Interviewer: The surface in question is a patch of strands, loops and a short stretch of helix on a secondary thiamine-phosphate synthase enzyme from Eubacteriales. The binder is a nanobody, and each chain is numbered sequentially.

The target: MKTYRQQLIITSDEPEQFLNLSYEVEECVRRSLISDGLCVVYSQHTTSAVFLENDREQLYTDWSEMLKKIVPGESEYKVDYSSAGAAHMKQMLLGASVTVPITDGRLELGPRQYIMYGDFDGCREKTVLVKIIGE

The starting nanobody: QWQLVESGGGLVQAGGSLRLSCTASGFTFSDYSLAWYRQTAGNEREWVAFIKKTGKIYYAKSVKGRFTISRDNAKNTVYLQMNSLKPEDTAVYYCATFKSAITTEGNEHWGQGTPVTVSS

How do they meet?

Designer: At the start there is no reliable pose, so its residues have no contacts to assign. Every structure and binding effect here is predicted, not measured.

Interviewer: Take F98->E and A101->T in CDR3, the nanobody's third binding loop. Does that variant outperform the start?

Designer: No, it is predicted to underperform. An aromatic ring gives way to an acid and alanine to a branched polar residue, but no clear pose emerges to explain the loss.

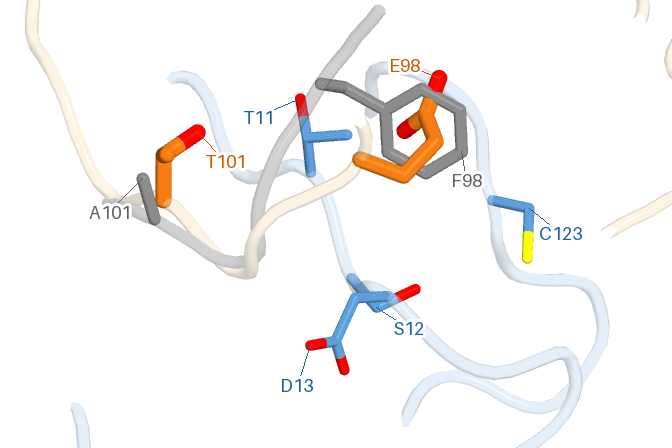
F98->E and A101->T near target T11, D13 and C123, with old side chains gray, new ones orange and target residues blue. These views use one predicted model apiece and draw its polar contacts as dashes; the text counts only contacts that most of the models share.

Interviewer: Do S33->N in CDR1, K52->H in CDR2, and T103->F and E108->H in CDR3 bring stronger binding?

Designer: No, predicted binding weakens. Two charged side chains go and a large hydrophobic one arrives, with the placement still uncertain.

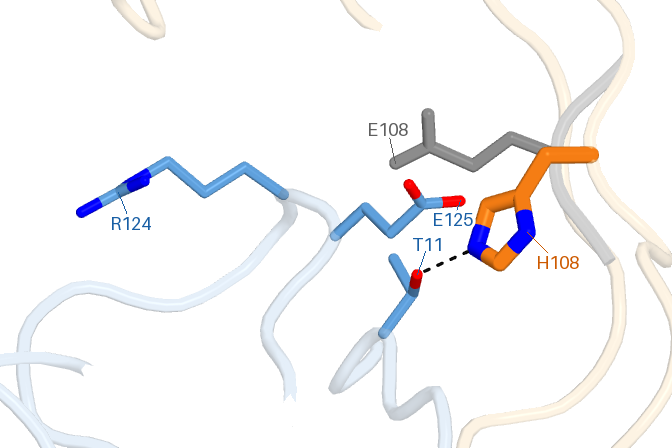
E108->H with target T11, R124 and E125.

Interviewer: What is S33->T likely to do alongside A101->H, T104->F and G106->F?

Designer: Likely diminish binding. CDR3 acquires three bulky rings without finding a definite seat on the target.

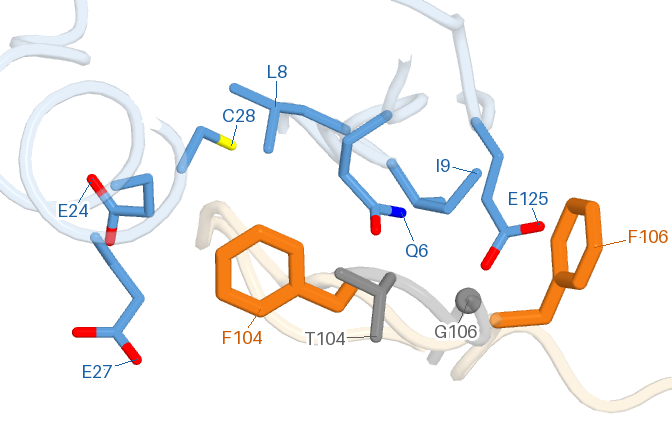
T104->F and G106->F with target Q6, L8, I9 and E24.

Interviewer: Is binding better after F98->Y, I102->V and T103->K, all in CDR3?

Designer: It's predicted to be worse. Two conservative substitutions accompany a new positive charge, and without a dependable pose I can't separate their effects.

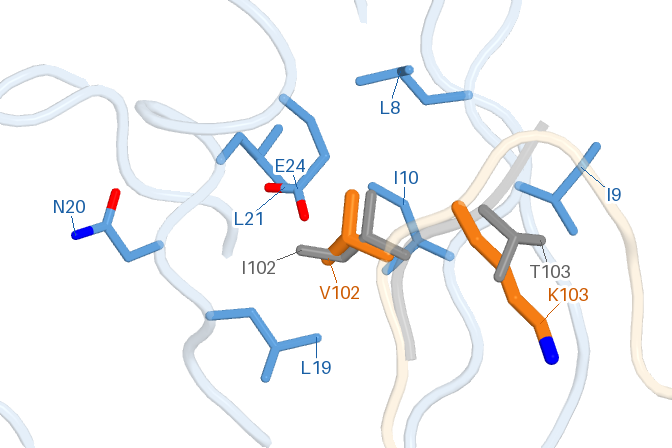
I102->V and T103->K with target L8, I10, L21 and E24.

Interviewer: Does the variant with S33->Y, K52->H, F98->R and T104->N outperform the start?

Designer: It underperforms in the prediction. All three loops change, with a positive charge leaving CDR2 and another entering CDR3, yet the interface stays unresolved.

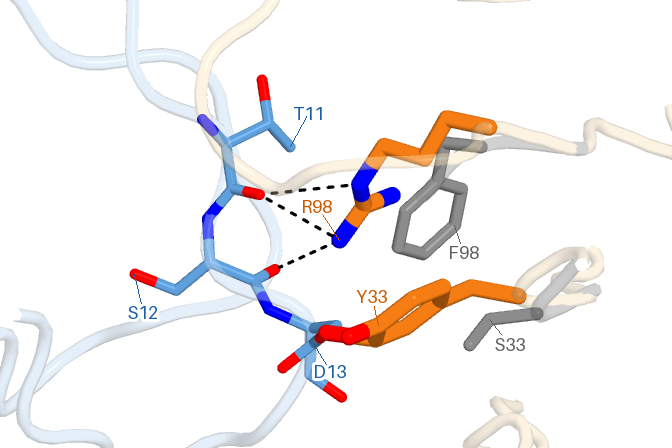
F98->R and S33->Y with target T11, S12 and D13, the old binder laid onto the new pose.

Interviewer: Do F98->V, T103->M and T104->S strengthen binding?

Designer: No, computed binding weakens. Two CDR3 side chains shrink and one lengthens, again with no trustworthy contacts to interpret.

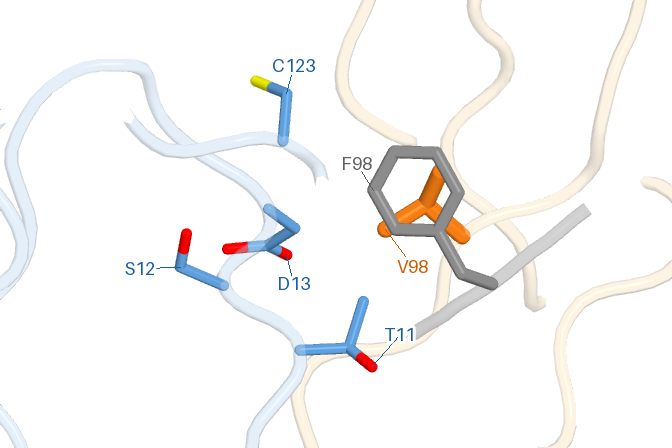
F98->V with target T11, D13 and C123.

Interviewer: What should I expect from F50->M in CDR2, with I102->F, T104->S and G106->Y?

Designer: Expect weaker binding. CDR2 loses an aromatic ring and CDR3 gains two, but where they sit against the target is unclear.

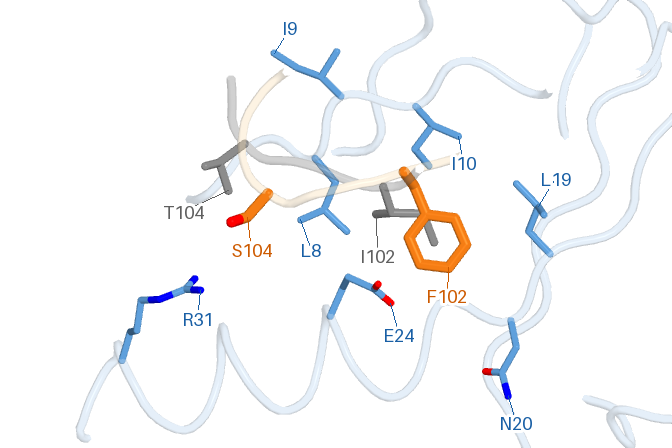
I102->F and T104->S with target L8, I9, I10 and E24.

Interviewer: Is binding better after F50->Y, F98->M, T103->G and G106->M, or not?

Designer: Not better; it's modelled as worse. CDR3 gains a glycine and loses another, which could shift its flexibility, but no firm pose results. The start remains the current lead.

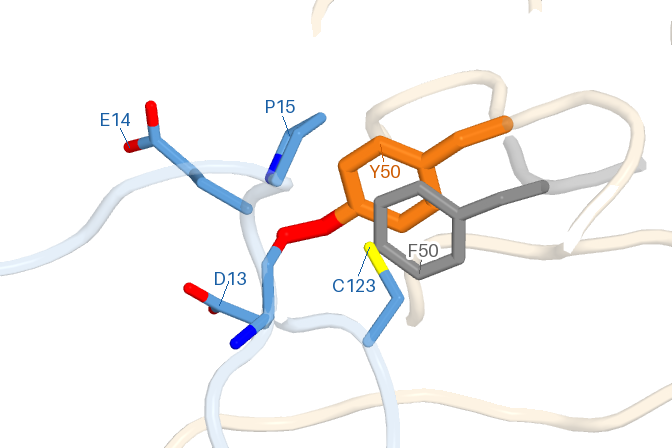
F50->Y with target D13, E14, P15 and C123.

Interviewer: Does the variant with Y58->F in CDR2, plus A101->G, T103->S and E108->L, outperform it?

Designer: Yes, it is predicted to, and it becomes the current lead, with a defined pose. Binder G101 and S103 form backbone-to-backbone hydrogen bonds with target T11 and I9, respectively, much as neighbouring strands do. Binder F58 rests against target E14 and P15, while L108 lies against target E125 and makes a backbone hydrogen bond to it.

Smaller side chains may let CDR3 line up with the strand, and removing the binder's glutamate may relieve repulsion from target E125. The four substitutions arrive together, so none earns the credit alone.

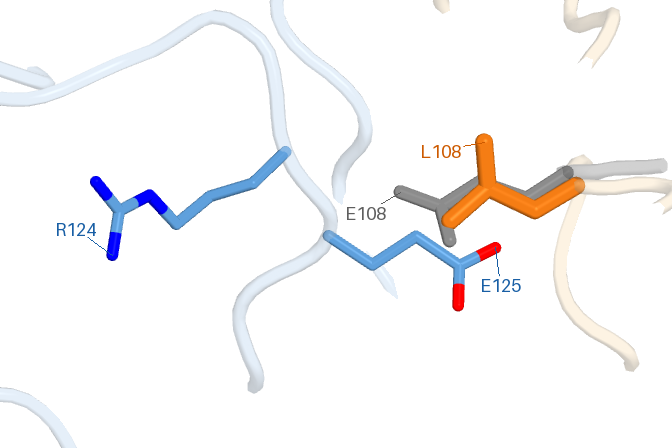
E108->L with target R124 and E125.

Interviewer: Binder F98 now leans on target T11 and D13, and I102 nestles among target L8, I10, L21 and E24. Do F98->L and I102->V bring stronger binding?

Designer: Yes, much stronger predicted binding, and both are carried forward. V102 keeps the same largely hydrophobic neighbours, L98 contacts target D13, and binder S33 gains a hydrogen bond to that aspartate. Trimming both side chains may let the nanobody settle more snugly. I102->V also appears in an earlier losing variant, so it doesn't guarantee a gain.

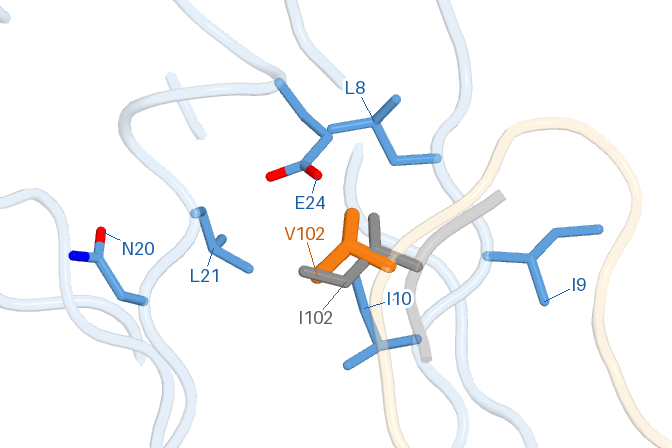
I102->V with target L8, I10, L21 and E24.

Interviewer: What are F50->M, K99->L and N107->H likely to do? Binder F50 touches target D13 and C123; in CDR3, K99 grazes target T11 and N107 makes a backbone hydrogen bond to target E125.

Designer: Likely enhance binding, making this the current lead. All three new residues keep their predecessors' contacts, so those don't explain the gain. Flexible methionine might fit better than a rigid ring in this pose, though F50->M is also part of an earlier loss.

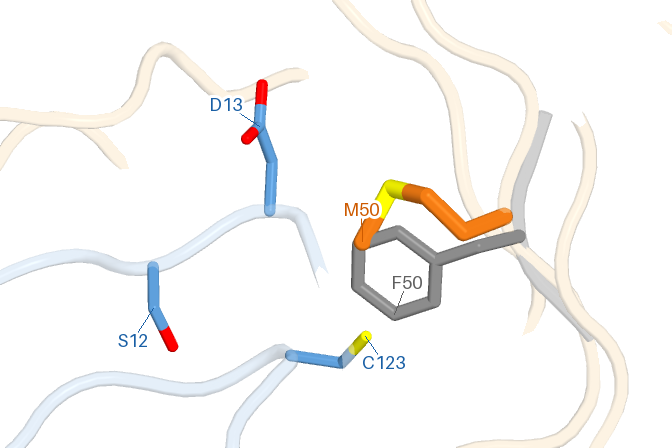
F50->M with target S12, D13 and C123.

Interviewer: Consider F58->D, S100->F, T104->H and H107->R. Binder F58 covers target E14 and P15, and H107 bonds to target E125. Binder S100 skims target T11 through D13, Q17 and L19, and T104 skims target Q6 through I9. Is binding better?

Designer: It's predicted to be far worse, and the pose is no longer reliable. Aspartate at 58 would replace a packing ring with a negative charge beside target E14, and phenylalanine may not fit at 100. Either could contribute.

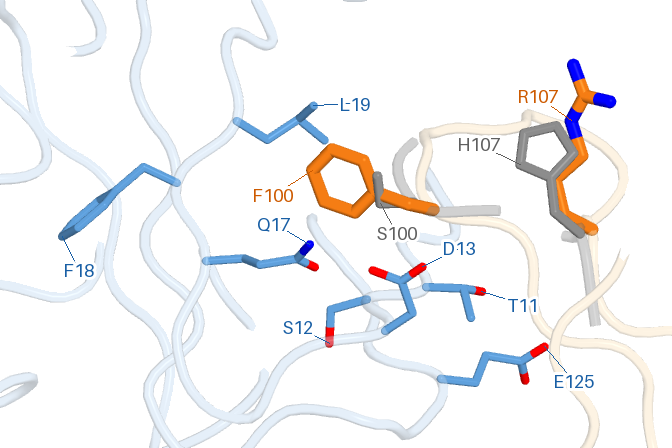
S100->F and H107->R with target T11, D13, L19 and E125.

Interviewer: Does a variant with S33->Y, L99->R, S100->V and V102->Y outperform the current lead? Binder S33 hydrogen-bonds to target D13, L99 and S100 make only glancing contact, and V102 occupies the hydrophobic patch.

Designer: No, it is predicted to underperform by a wide margin, again without a credible pose. The tyrosines may be too large for sites that suit serine and valine, although the other substitutions could share the blame.

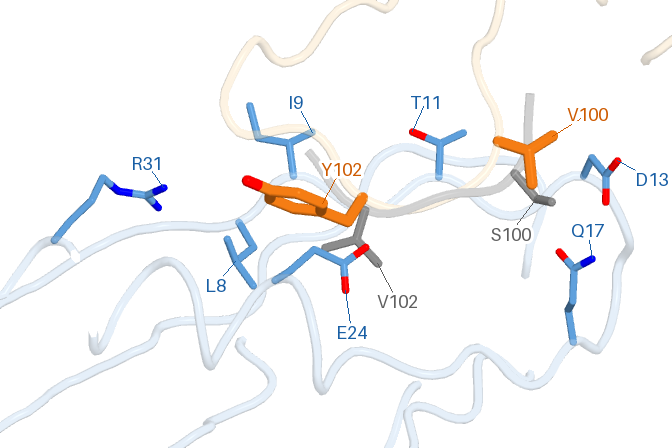
V102->Y and S100->V with target L8, T11, D13 and E24.

Interviewer: Do S100->D and S103->R strengthen binding? Binder S100 brushes the region around target D13, and S103 pairs with the backbone of target I9.

Designer: No, predicted binding weakens sharply. R103 keeps the backbone bond and binder T104 gains contact with target Q6, but D100 presses against target D13. Repulsion between those two acids is a plausible cause, and the long arginine may carry its own cost.

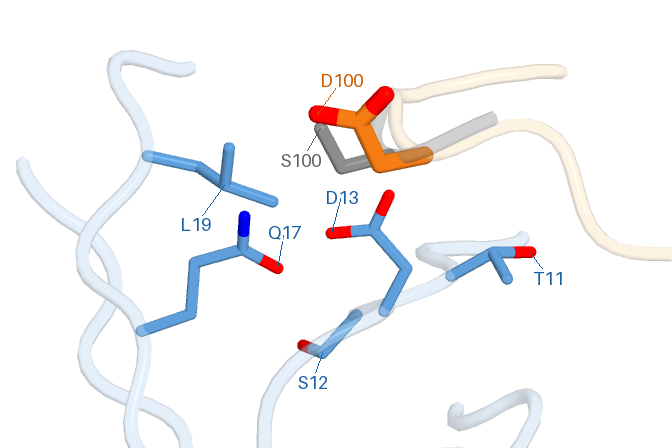
S100->D with target T11, D13, Q17 and L19.

Interviewer: What are L98->Q, G101->L and V102->M likely to do? In the current lead, L98 touches target T11 and D13, G101 pairs with target T11, and V102 sits against target L8, I10, L21 and E24.

Designer: Likely diminish binding greatly. Q98 hydrogen-bonds to the backbone of target T11, and L101 keeps its pairing while reaching target D13 and L19. But M102 lacks the contact with target L8. Binder M50 also loses target C123, while H107 loses its bond to target E125 and L108 its packing there. Extra bulk in mid-loop may push the rest of the interface out of place.

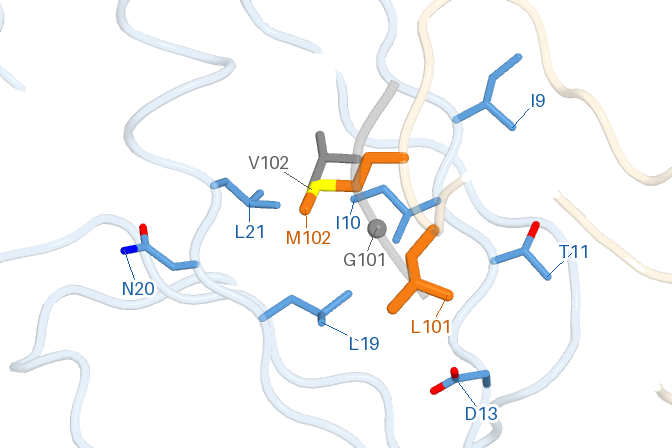
V102->M and G101->L with target I10, T11, D13, L19 and L21.

Interviewer: Is binding better after S33->R, K56->Y, G101->M and L108->V? Binder K56, in CDR2, forms a salt bridge with target E14, while S33, G101 and L108 hold target D13, T11 and E125, respectively.

Designer: It's computed to be worse. R33 gains a salt bridge with target D13, and M101 keeps its backbone bond while spreading over target T11 through D13 and L19. However, Y56 finds no lasting partner, and V108 merely grazes target T11. Binder K52, L98 and H107 also lose interactions with target E14, D13 and E125, respectively. Those losses probably outweigh the additions.

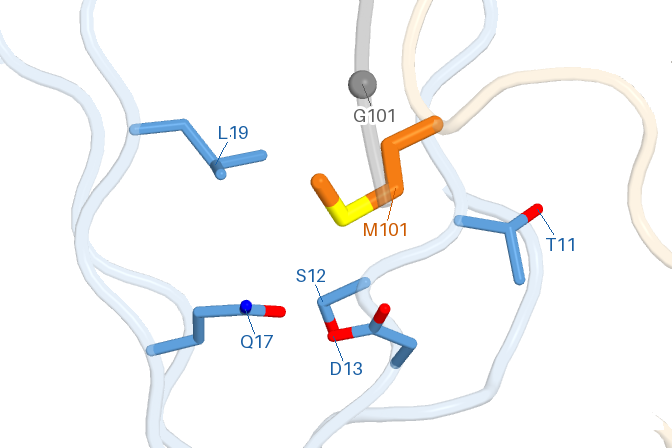
G101->M with target T11, S12, D13 and L19.

Interviewer: Does the variant with S103->R and T104->V outperform the current lead? Both positions run along the target strand, S103 bonded to target I9 and T104 in light contact.

Designer: No, its predicted binding falls far short. The backbone bond survives and V104 touches just as lightly, yet binder K52 and L98 stop packing against target D13, and L98 leaves target T11 too. The loop may shift as a whole. Both variants containing S103->R fare very poorly, which casts suspicion on arginine without isolating it.

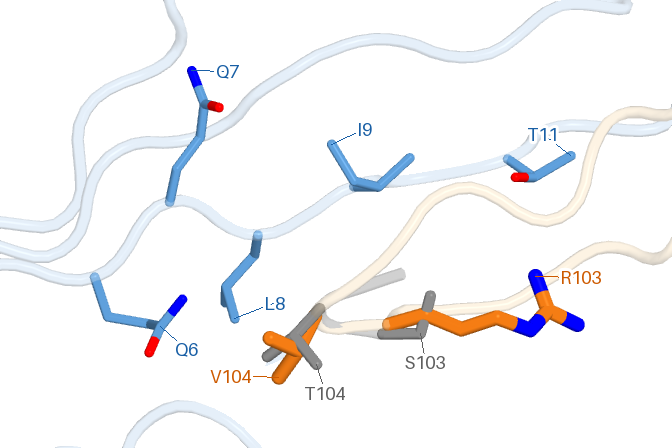
T104->V and S103->R with target Q6, Q7, L8 and I9.

Interviewer: Do S33->Y, G101->K and L108->F bring stronger binding? The old residues hydrogen-bond to target D13, T11 and E125, respectively.

Designer: No, modelled binding is much weaker. K101 keeps the backbone pairing and adds a salt bridge to target D13. Y33 rests on that aspartate and F108 on target T11 and E125, but neither retains its predecessor's hydrogen bond. Binder H107 loses its bond too, and K52 and L98 lose their packing against target D13. Larger side chains seem to buy local contacts at the expense of the overall fit.

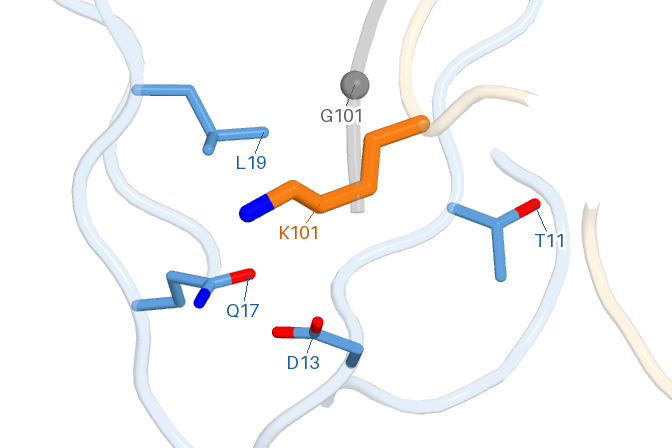
G101->K with target T11, D13, Q17 and L19.

Interviewer: Which design comes out best overall?

Designer: The one carrying F50->M, Y58->F, F98->L, K99->L, A101->G, I102->V, T103->S, N107->H and E108->L. It has a confidently modelled interface and is predicted to bind far better than the start.

Its sequence: QWQLVESGGGLVQAGGSLRLSCTASGFTFSDYSLAWYRQTAGNEREWVAMIKKTGKIFYAKSVKGRFTISRDNAKNTVYLQMNSLKPEDTAVYYCATLLSGVSTEGHLHWGQGTPVTVSS

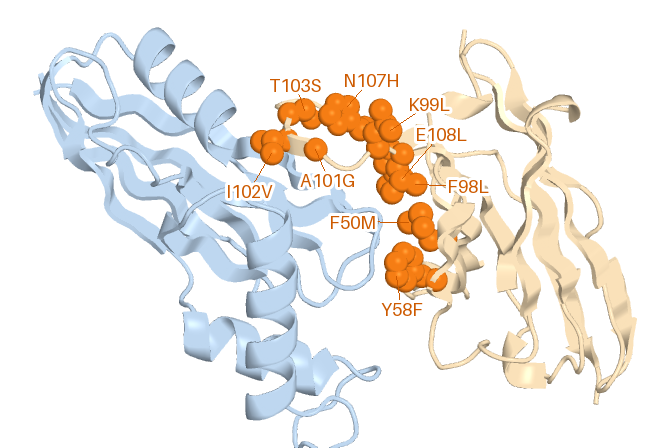
The whole final complex, with the target pale blue, the binder pale orange and side chains that differ from the start as orange spheres.

Interviewer: So what does this target want from a binder?

Designer: The predictions favor a CDR3 that pairs its backbone with target I9 and T11, using small residues, glycine at 101 and serine at 103. Between them, a compact hydrophobic V102 meets target L8, I10, L21 and E24. Leucine suits binder position 98, against target T11 and D13, and position 108, where it joins H107 in making backbone hydrogen bonds to target E125.

Around the target's acidic loop, they favor a small hydrogen-bond donor at binder position 33 and lysines at 52 and 56, with K52 bridging to target D13 and E14, and K56 to E14. Binder M50 and F58 supply nonpolar packing alongside. The nanobody framework contributes too: Y37 bonds to the backbone of target C123, W47 covers target P15 and C123, and K61 touches target S83.

They disfavor acids facing the target's acids, and bulky residues at binder positions 33 and 100 through 103. Those are inferences from grouped substitutions, but the pattern recurs: variants that add local contacts while loosening the existing hold on target D13, E14 or E125 are predicted to bind worse.